The surface covered by this nanobody was a mostly helical patch, part hydrophobic and part polar, on an HxlR family DNA-binding transcriptional regulator from Pseudomonadota. Every complex described here was modelled, so both structures and binding outcomes are predictions, not measurements.

Target sequence: MQGPDGTHCPQCGQINEVLSRVGDRWSVLIVFSLLSGKMRFNELKRQLGISQRMLSLSLRHMERDGLVSRTQYPTIPPKVEYALTDLGLSFAGPVKGMAQWALDNLTTIDSARTAFDAEQGEEA

Starting nanobody: QLQLVESGGGLVQAGGSMRLSCAASRNFGIFLIGWHRQAPGKQRELVAKILVQLTGIADSVKGRFTISRDNTKNTVYLQMNSLKVEDTAVYYCAAAKFASKKSYWGQGTQVTVSS

Predicted structure:
């Protein structure tokens, strides 16, 4: 149903959620880990050095957003694996670009921060 | 607290290869890991860095050095090929938490390239 004014931007909320994933370091790092293929929870936890709680929360959010799939195999004991969906793979491109830019420019950013702090009278 | 131990240095002839290892006391997951070197009378310089699967190699060694990691061993490697006398330096492994100013350094390993 349309809102009372006949204009509504339902996609603005969705776009904002996507942009928030770009700024979320755990979502970024999980994407990078899963680019090498599917992984189990404890493999991800070990690779990322992340708490179990934060990893579980992040994976739940990413699954809800359709970026990660969770597959439980009917084995004994049960095996659970996580993988990037097609949407998750397409998300990886933009995220890799921004992460690589950050990595390439760390020294420049640090210099800018130092200069800023010196002008504010703060010790760098 | 993160502790880093470098190994694999030594004497090598020009044109040769060598692999340095940086073993960590715990998992590297969210750490930016870098190899730095300091030649006699020179400033310390970054030669390679790795964050998860993203890598960066300094222009002075691009095409000759590569960096990789093995998370099962909590170890980062610097593979140095086509070594030159000017690569002679003490090589240091350093790690920093993502977006943090706190860094951890190893004690260094000597690499000497003879002509």
């Amino acid at each position: 149903m349309q809102g009372p004014d006949g204009t509504h931007c339902p996609q603005c909320g969705q776009i904002n959620e996507v942009l928030s994933r770009v700024g979320d370091r755990w979502s970024v790092l999980i994407v990078f880990s899963l680019l090498s293929g599917k992984m189990r929870f404890n493999e991800l936890k070990r690779q990322l050095g992340i708490s179990q709680r934060m990893l579980s929360l992040s994976l739940r959010h990413m699954e809800r957003d359709g970026l990660v799939s969770r597959t439980q195999y009917p084995t004994i004991p049960p095996k659970v694996e996580y993988a990037l969906t097609d949407l998750g793979l397409s998300f990886a491109g933009p995220v890799k670009g921004m992460a690589q830019w950050a990595l390439d420019n760390l020294t420049t950013i640090d210099s800018a921060r130092t200069a800023f702090d010196a002008e504010q009278g703060e010790e760098a | 607290q993160l502790q880093l131990v470098e190994s694999g240095g030594g004497l090598v002839q020009a044109g040769g290869s060598m692999r340095l290892s940086c073993a960590a006391s715990r998992n590297f997951g969210i750490f930016l890991i870098g190899w730095h070197r300091q030649a006699p009378g020179k400033q310390r310089e970054l030669v390679a860095k790795i964050l998860v699967q993203l890598t960066g190699i300094a222009d002075s060694v691009k095409g000759r050095f590569t960096i990789s990691r093995d998370n099962t061993k909590n170890t980062v490697y610097l593979q140095m090929n086509s070594l030159k006398v000017e690569d002679t330096a003490v090589y240091y492994c350093a790690a920093a938490k993502f977006a943090s100013k706190k860094s951890y350094w190893g004690q260094g390993t000597q690499v000497t390239v003879s002509s």

Numbering runs sequentially along each chain, without an antibody scheme. Every change was made to the binder, working from the best design so far, the baseline.

Incorporating leucine in place of Val52, lysine in place of Phe98 and valine in place of Ala99 boosted predicted affinity, giving a new baseline. The starting nanobody could not be placed reliably, whereas this variant settled with CDR2's Leu52 against target Phe32 and Gln47. Neither new CDR3 residue made lasting contact, so the larger hydrophobic side chain at 52 was a plausible but unproven contributor.

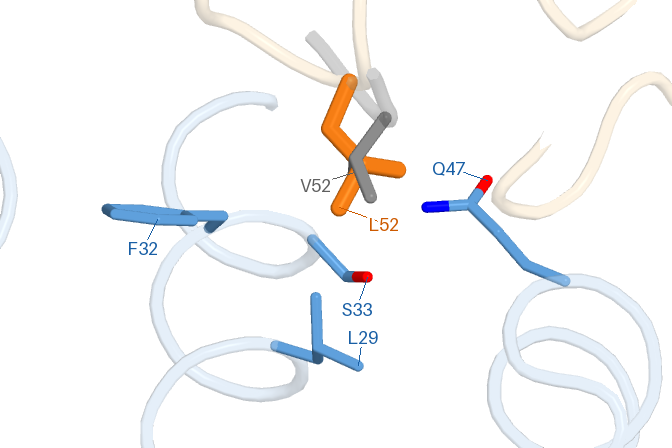
Leucine in place of Val52 near target Phe32 and Gln47, with the old side chain gray, the new one orange and target residues blue. Only one of the repeated predictions is pictured each time, with dashes for its possible hydrogen bonds; only those that persist from model to model count as bonds in the text.

When alanine was introduced in place of Leu32, modelled binding weakened, and the baseline stayed. This CDR1 leucine had only grazed target Leu103 and Leu106, yet shortening it left no reliable pose. It may have supported the binder's own loops.

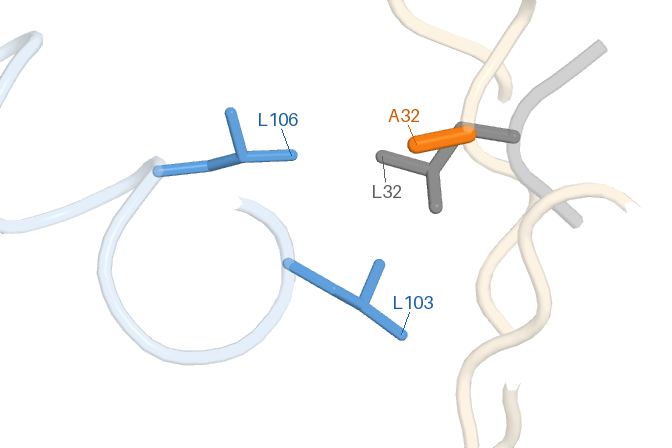
Alanine in place of Leu32, with target Leu103 and Leu106.

In silico, the variant with aspartate in place of Gly29, aspartate in place of Gln53 and tyrosine in place of Gly56 improved on the baseline and replaced it. Binder Asp29 hydrogen-bonded to target Ser36, formerly the partner of Gln53, while Asp53 formed a salt bridge with target Lys96. Tyr56 lay against target Leu103 and Asp104, where glycine had offered little. The pose also shifted: binder Ile30 and Lys98 reached target Gln47 and Leu29, while binder Lys49 and Leu52 left target Leu103 and Gln47, respectively. No single change could be credited.

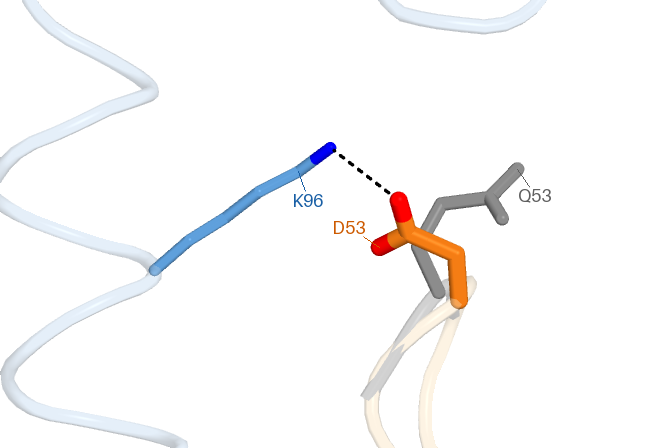
Aspartate in place of Gln53 near target Lys96, with the old binder laid onto the new pose.

A variant with leucine in place of Ile30 was predicted to bind more weakly and was dropped. Isoleucine had nestled against target Leu29, Gln47 and Leu48, but leucine kept only Gln47. Since the two are isomers, branching probably mattered to the fit.

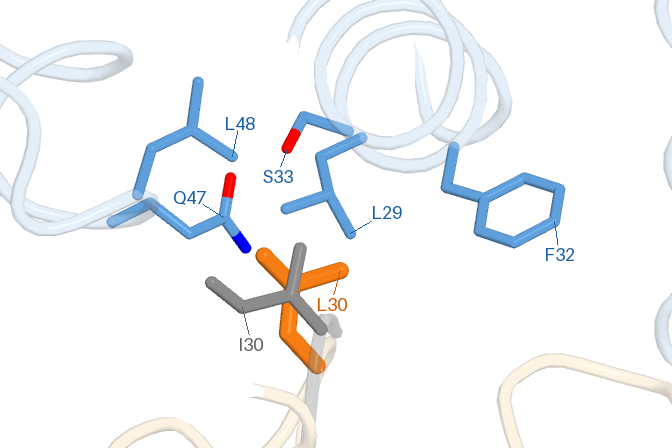
Leucine in place of Ile30, with target Leu29, Gln47 and Leu48.

With leucine in place of Lys98, computed affinity rose, and the change was kept. Lysine had leaned on target Leu29, and leucine reached target Phe32 as well. An uncharged side chain likely suited this hydrophobic stretch of helix better.

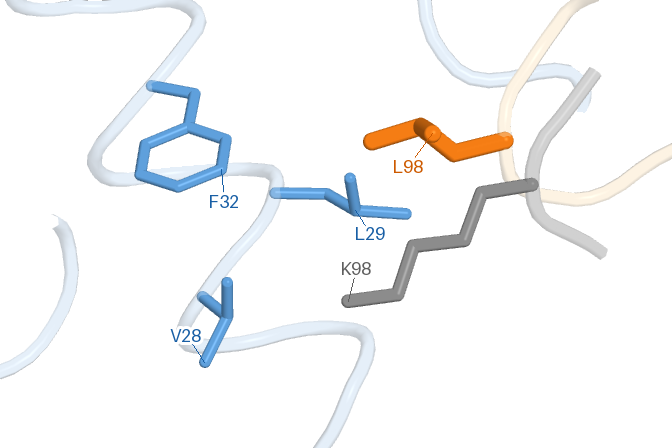
Leucine in place of Lys98, with target Leu29 and Phe32.

Incorporating glycine in place of Asp29, phenylalanine in place of Leu52 and glutamate in place of Asp53 reduced predicted affinity, so the baseline stood. Binder Phe52 still met target Phe32, Glu53 preserved the salt bridge to target Lys96, and position 29 made only glancing contact either way. The contacts did not explain the loss.

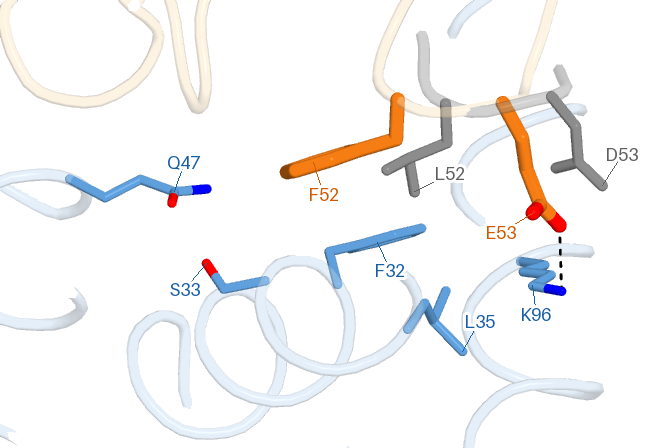
Phenylalanine in place of Leu52 and glutamate in place of Asp53, with target Phe32 and Lys96.

When the baseline received leucine in place of Ile30, valine in place of Lys49 and tryptophan in place of Leu51, modelled binding weakened sharply, and the variant was discarded. Trp51 gained packing against target Phe32 and Ala99, but binder positions 30, 49 and 56 lost target Ser33, Leu106 and Asp104, respectively. The added bulk apparently did not compensate.

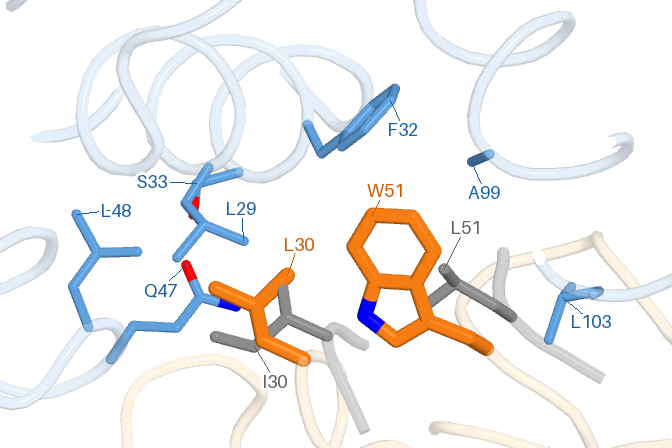
Leucine in place of Ile30 and tryptophan in place of Leu51, with target Phe32, Gln47 and Ala99.

In silico, the variant with asparagine in place of Asp29, aspartate in place of Leu32 and glycine in place of Leu52 fell far below the baseline. No dependable pose emerged. Removing the side chain that covered target Phe32, or putting a charge near target Leu103, could each have contributed.

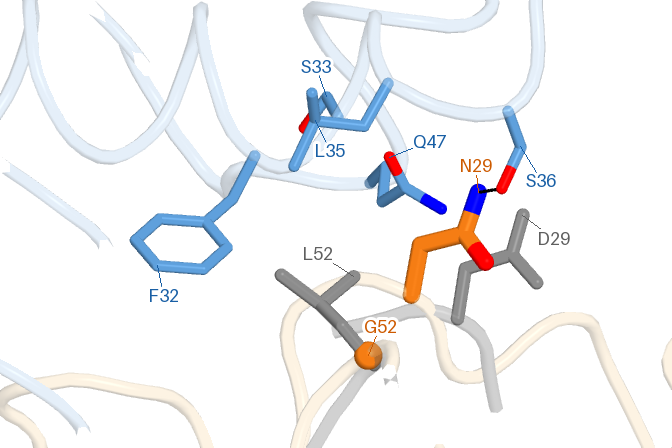
Asparagine in place of Asp29 and glycine in place of Leu52, with target Phe32 and Ser36.

A variant with isoleucine in place of Phe28, methionine in place of Ile33 and glutamate in place of Lys102 was predicted to bind more strongly and became the baseline. None of these positions touched the target consistently before or after, and binder Ile30 lost target Leu48. Any benefit was presumably indirect.

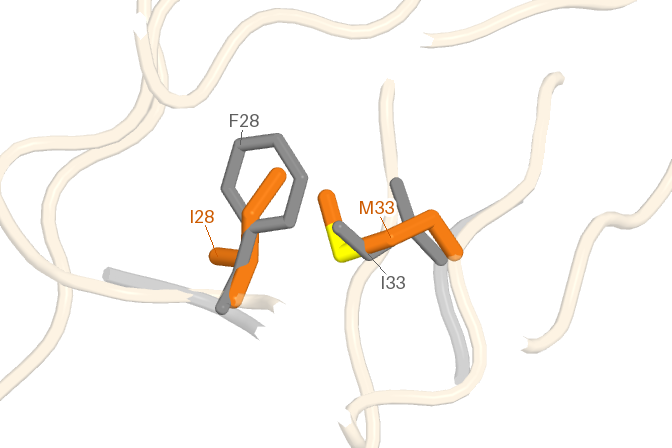
Isoleucine in place of Phe28 and methionine in place of Ile33, with no target residue close enough to draw.

With phenylalanine in place of Leu52, leucine in place of Ala96 and alanine in place of Val99, computed affinity dropped steeply, leaving the baseline unchanged. Binder position 99 traded target Leu29 for Leu48 and a backbone hydrogen bond to Arg25, while position 96 stayed out of contact. Binder Phe52 held target Phe32, but Ile30 and Leu98 lost it, suggesting crowding around that ring.

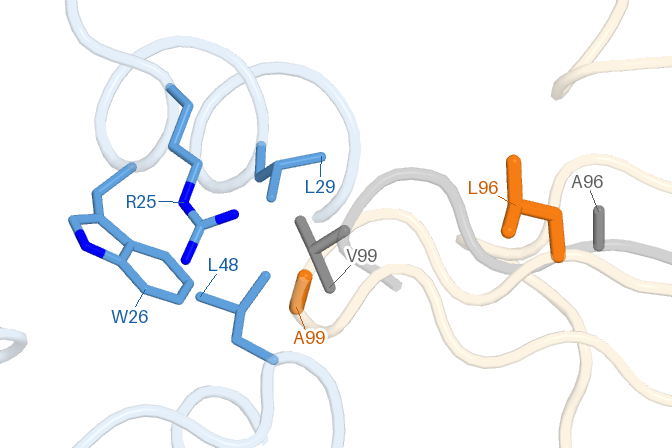
Alanine in place of Val99 and leucine in place of Ala96, with target Arg25, Trp26 and Leu48.

Incorporating leucine in place of Ile30, phenylalanine in place of Leu32 and valine in place of Leu98 greatly reduced predicted affinity, and none was kept. The new phenylalanine reached target Leu103, but binder positions 30 and 98 both lost target Phe32. Val98 only brushed target Leu29 and was probably too short.

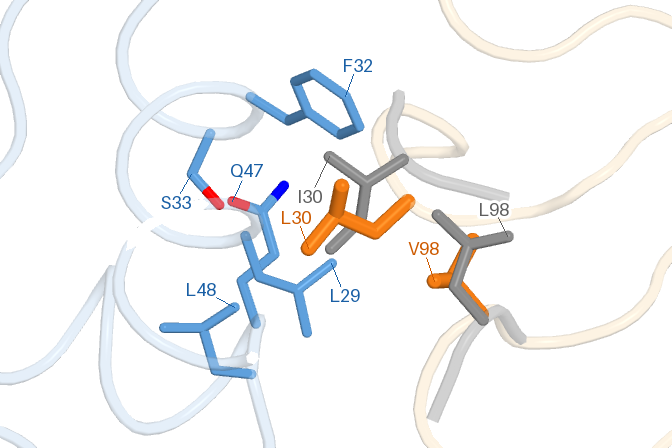
Leucine in place of Ile30 and valine in place of Leu98, with target Leu29, Phe32 and Gln47.

When phenylalanine in place of Leu52, lysine in place of Leu54 and tryptophan in place of Leu98 were introduced, modelled binding was far weaker than the baseline's. The variant could not be placed with confidence. Leu54 had rested on target Lys96, Ala99 and Gln100, so lysine there risked charge repulsion, while the two aromatics may have overfilled the space around target Phe32.

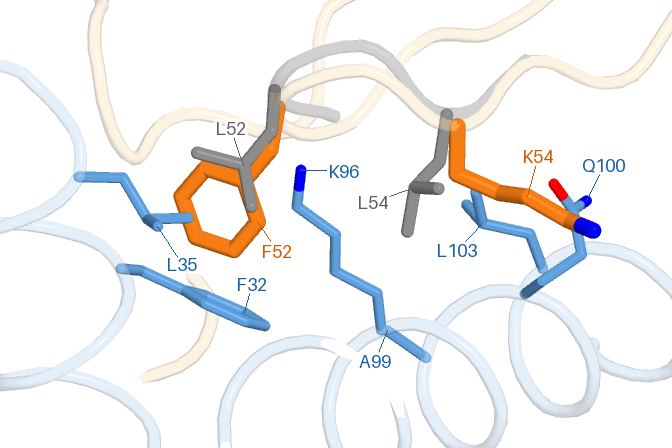
Lysine in place of Leu54 and phenylalanine in place of Leu52, laid onto the earlier pose near target Phe32 and Lys96.

In silico, the variant with glutamine in place of Asp29, methionine in place of Leu51 and histidine in place of Leu54 declined heavily and was set aside. Its pose was uncertain too. Of the residues replaced, only Leu54 had packed firmly against the target, making its loss a reasonable suspect.

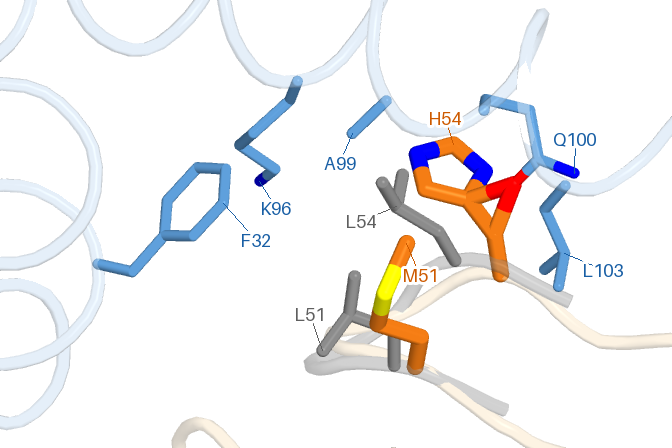
Histidine in place of Leu54 and methionine in place of Leu51, with target Lys96, Ala99 and Gln100.

A variant with leucine in place of Asn27, tyrosine in place of Leu51 and tryptophan in place of Asp53 was predicted to bind much more weakly than the baseline. It found no convincing pose, perhaps because it gave up both Asn27's hydrogen bond to target Gln47 and Asp53's salt bridge to target Lys96.

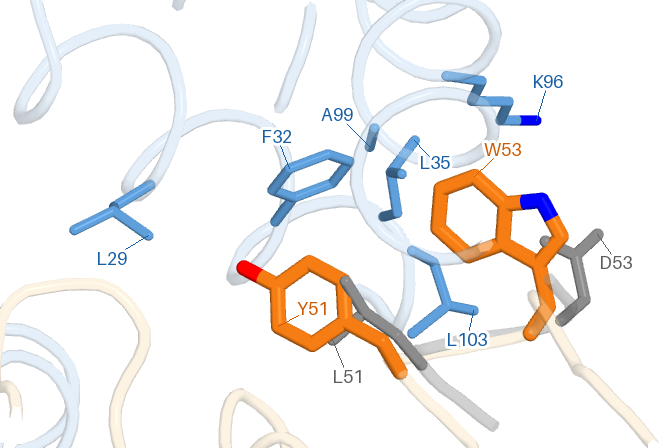
Tryptophan in place of Asp53 and tyrosine in place of Leu51, with target Phe32 and Lys96.

With glycine in place of Asp29, phenylalanine in place of Leu52 and serine in place of Val99, computed affinity diminished, and the baseline held. Ser99 hydrogen-bonded to the backbone of target Leu48 but lost valine's contact with target Leu29. Binder Phe52 stayed on target Phe32 as Leu98 slipped off it, and Asn27 lost its bond to target Gln47. These losses may have outweighed the new bond.

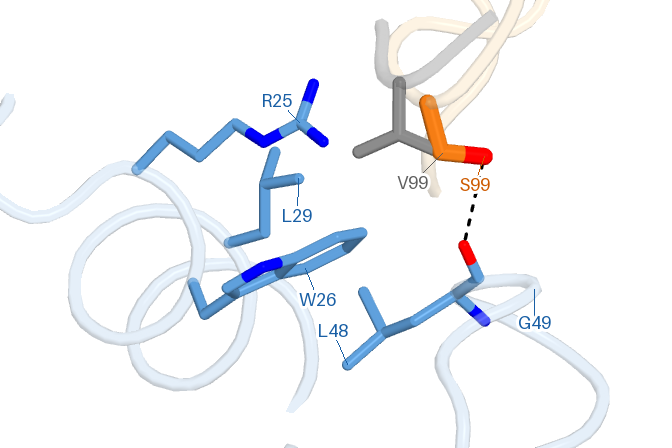
Serine in place of Val99, with target Trp26, Leu29 and Leu48.

Incorporating phenylalanine in place of Leu52, arginine in place of Tyr56 and threonine in place of Val99 cut predicted affinity severely, so the variant was rejected. Arg56 gained a salt bridge with target Asp104, but binder positions 30, 54 and 99 lost packing against target Phe32, Lys96 and Leu29, respectively. A new charge pair seemed unable to make up for this.

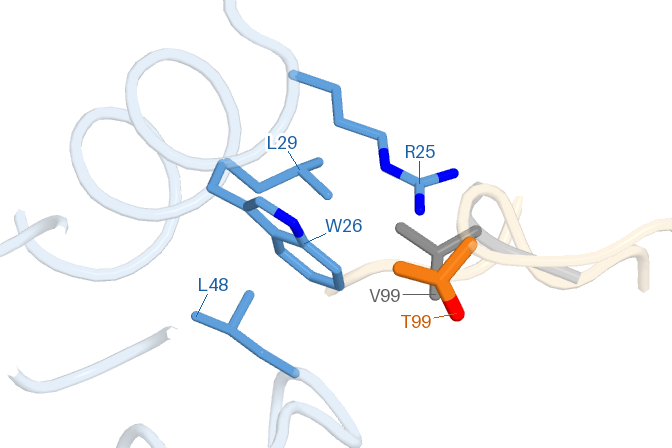
Threonine in place of Val99, with target Trp26 and Leu29.

When tyrosine in place of Asp29, leucine in place of Ile30 and serine in place of Lys97 entered the baseline, modelled binding improved, and all were kept. Where aspartate had skimmed the surface, Tyr29 lay against target Ser36 and hydrogen-bonded to the backbone of target Phe32. Position 97 still made no steady contact, but the backbones of binder Leu98 and Val99 now bonded to target Arg25, and Val99 moved from target Trp26 and Leu29 to Leu48. Binder position 30 lost target Phe32, and Asn27 lost its hydrogen bond. Having been unfavorable alone, Leu30 may simply have been carried by its companions.

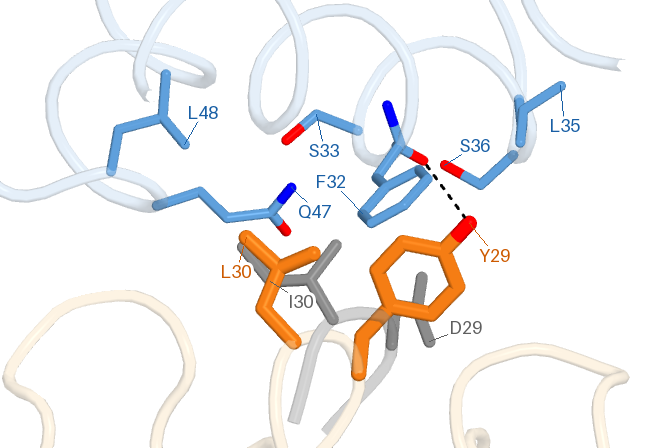
Leucine in place of Ile30 and tyrosine in place of Asp29, with target Phe32, Ser36 and Gln47.

That variant was the best overall, predicted to bind far better than the start, although its interface was modelled with only moderate confidence.

Final sequence: QLQLVESGGGLVQAGGSMRLSCAASRNIYLFLMGWHRQAPGKQRELVAKILLDLTYIADSVKGRFTISRDNTKNTVYLQMNSLKVEDTAVYYCAAASLVSKESYWGQGTQVTVSS

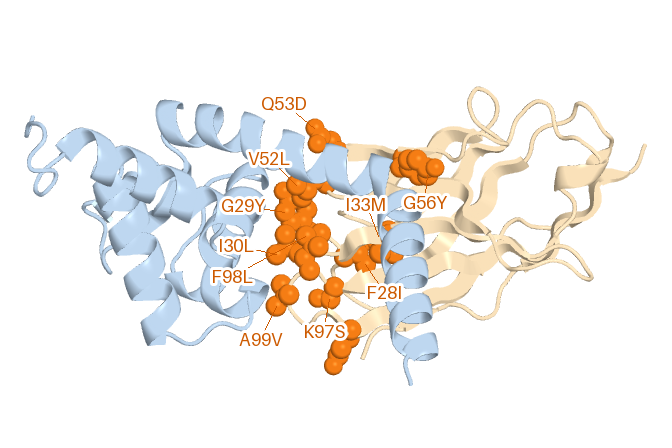
The whole final complex, with the target pale blue, the binder pale orange and side chains that differ from the start as orange spheres.

For this target, the predictions favored medium-sized aliphatic side chains over the hydrophobic patch: binder Leu52 and Leu98 around target Phe32 and Leu29, with Val99 beside target Leu48. Of these, only Leu98 was introduced alone. Along the target helix carrying Lys96, they favored a CDR2 with aspartate at 53 for the salt bridge, leucine at 54 for packing and tyrosine at 56 over target Leu103 and Asp104. Hydrogen bonds from binder Tyr29 and the backbones of Thr55, Leu98 and Val99 rounded out the interface.

Single changes argued against alanine at binder position 32 and, despite its survival, leucine at 30. With less certainty, because the changes came in groups, the predictions also disfavored phenylalanine or glycine at 52, larger residues at 51, polar ones at 54 or 99, and valine or tryptophan at 98.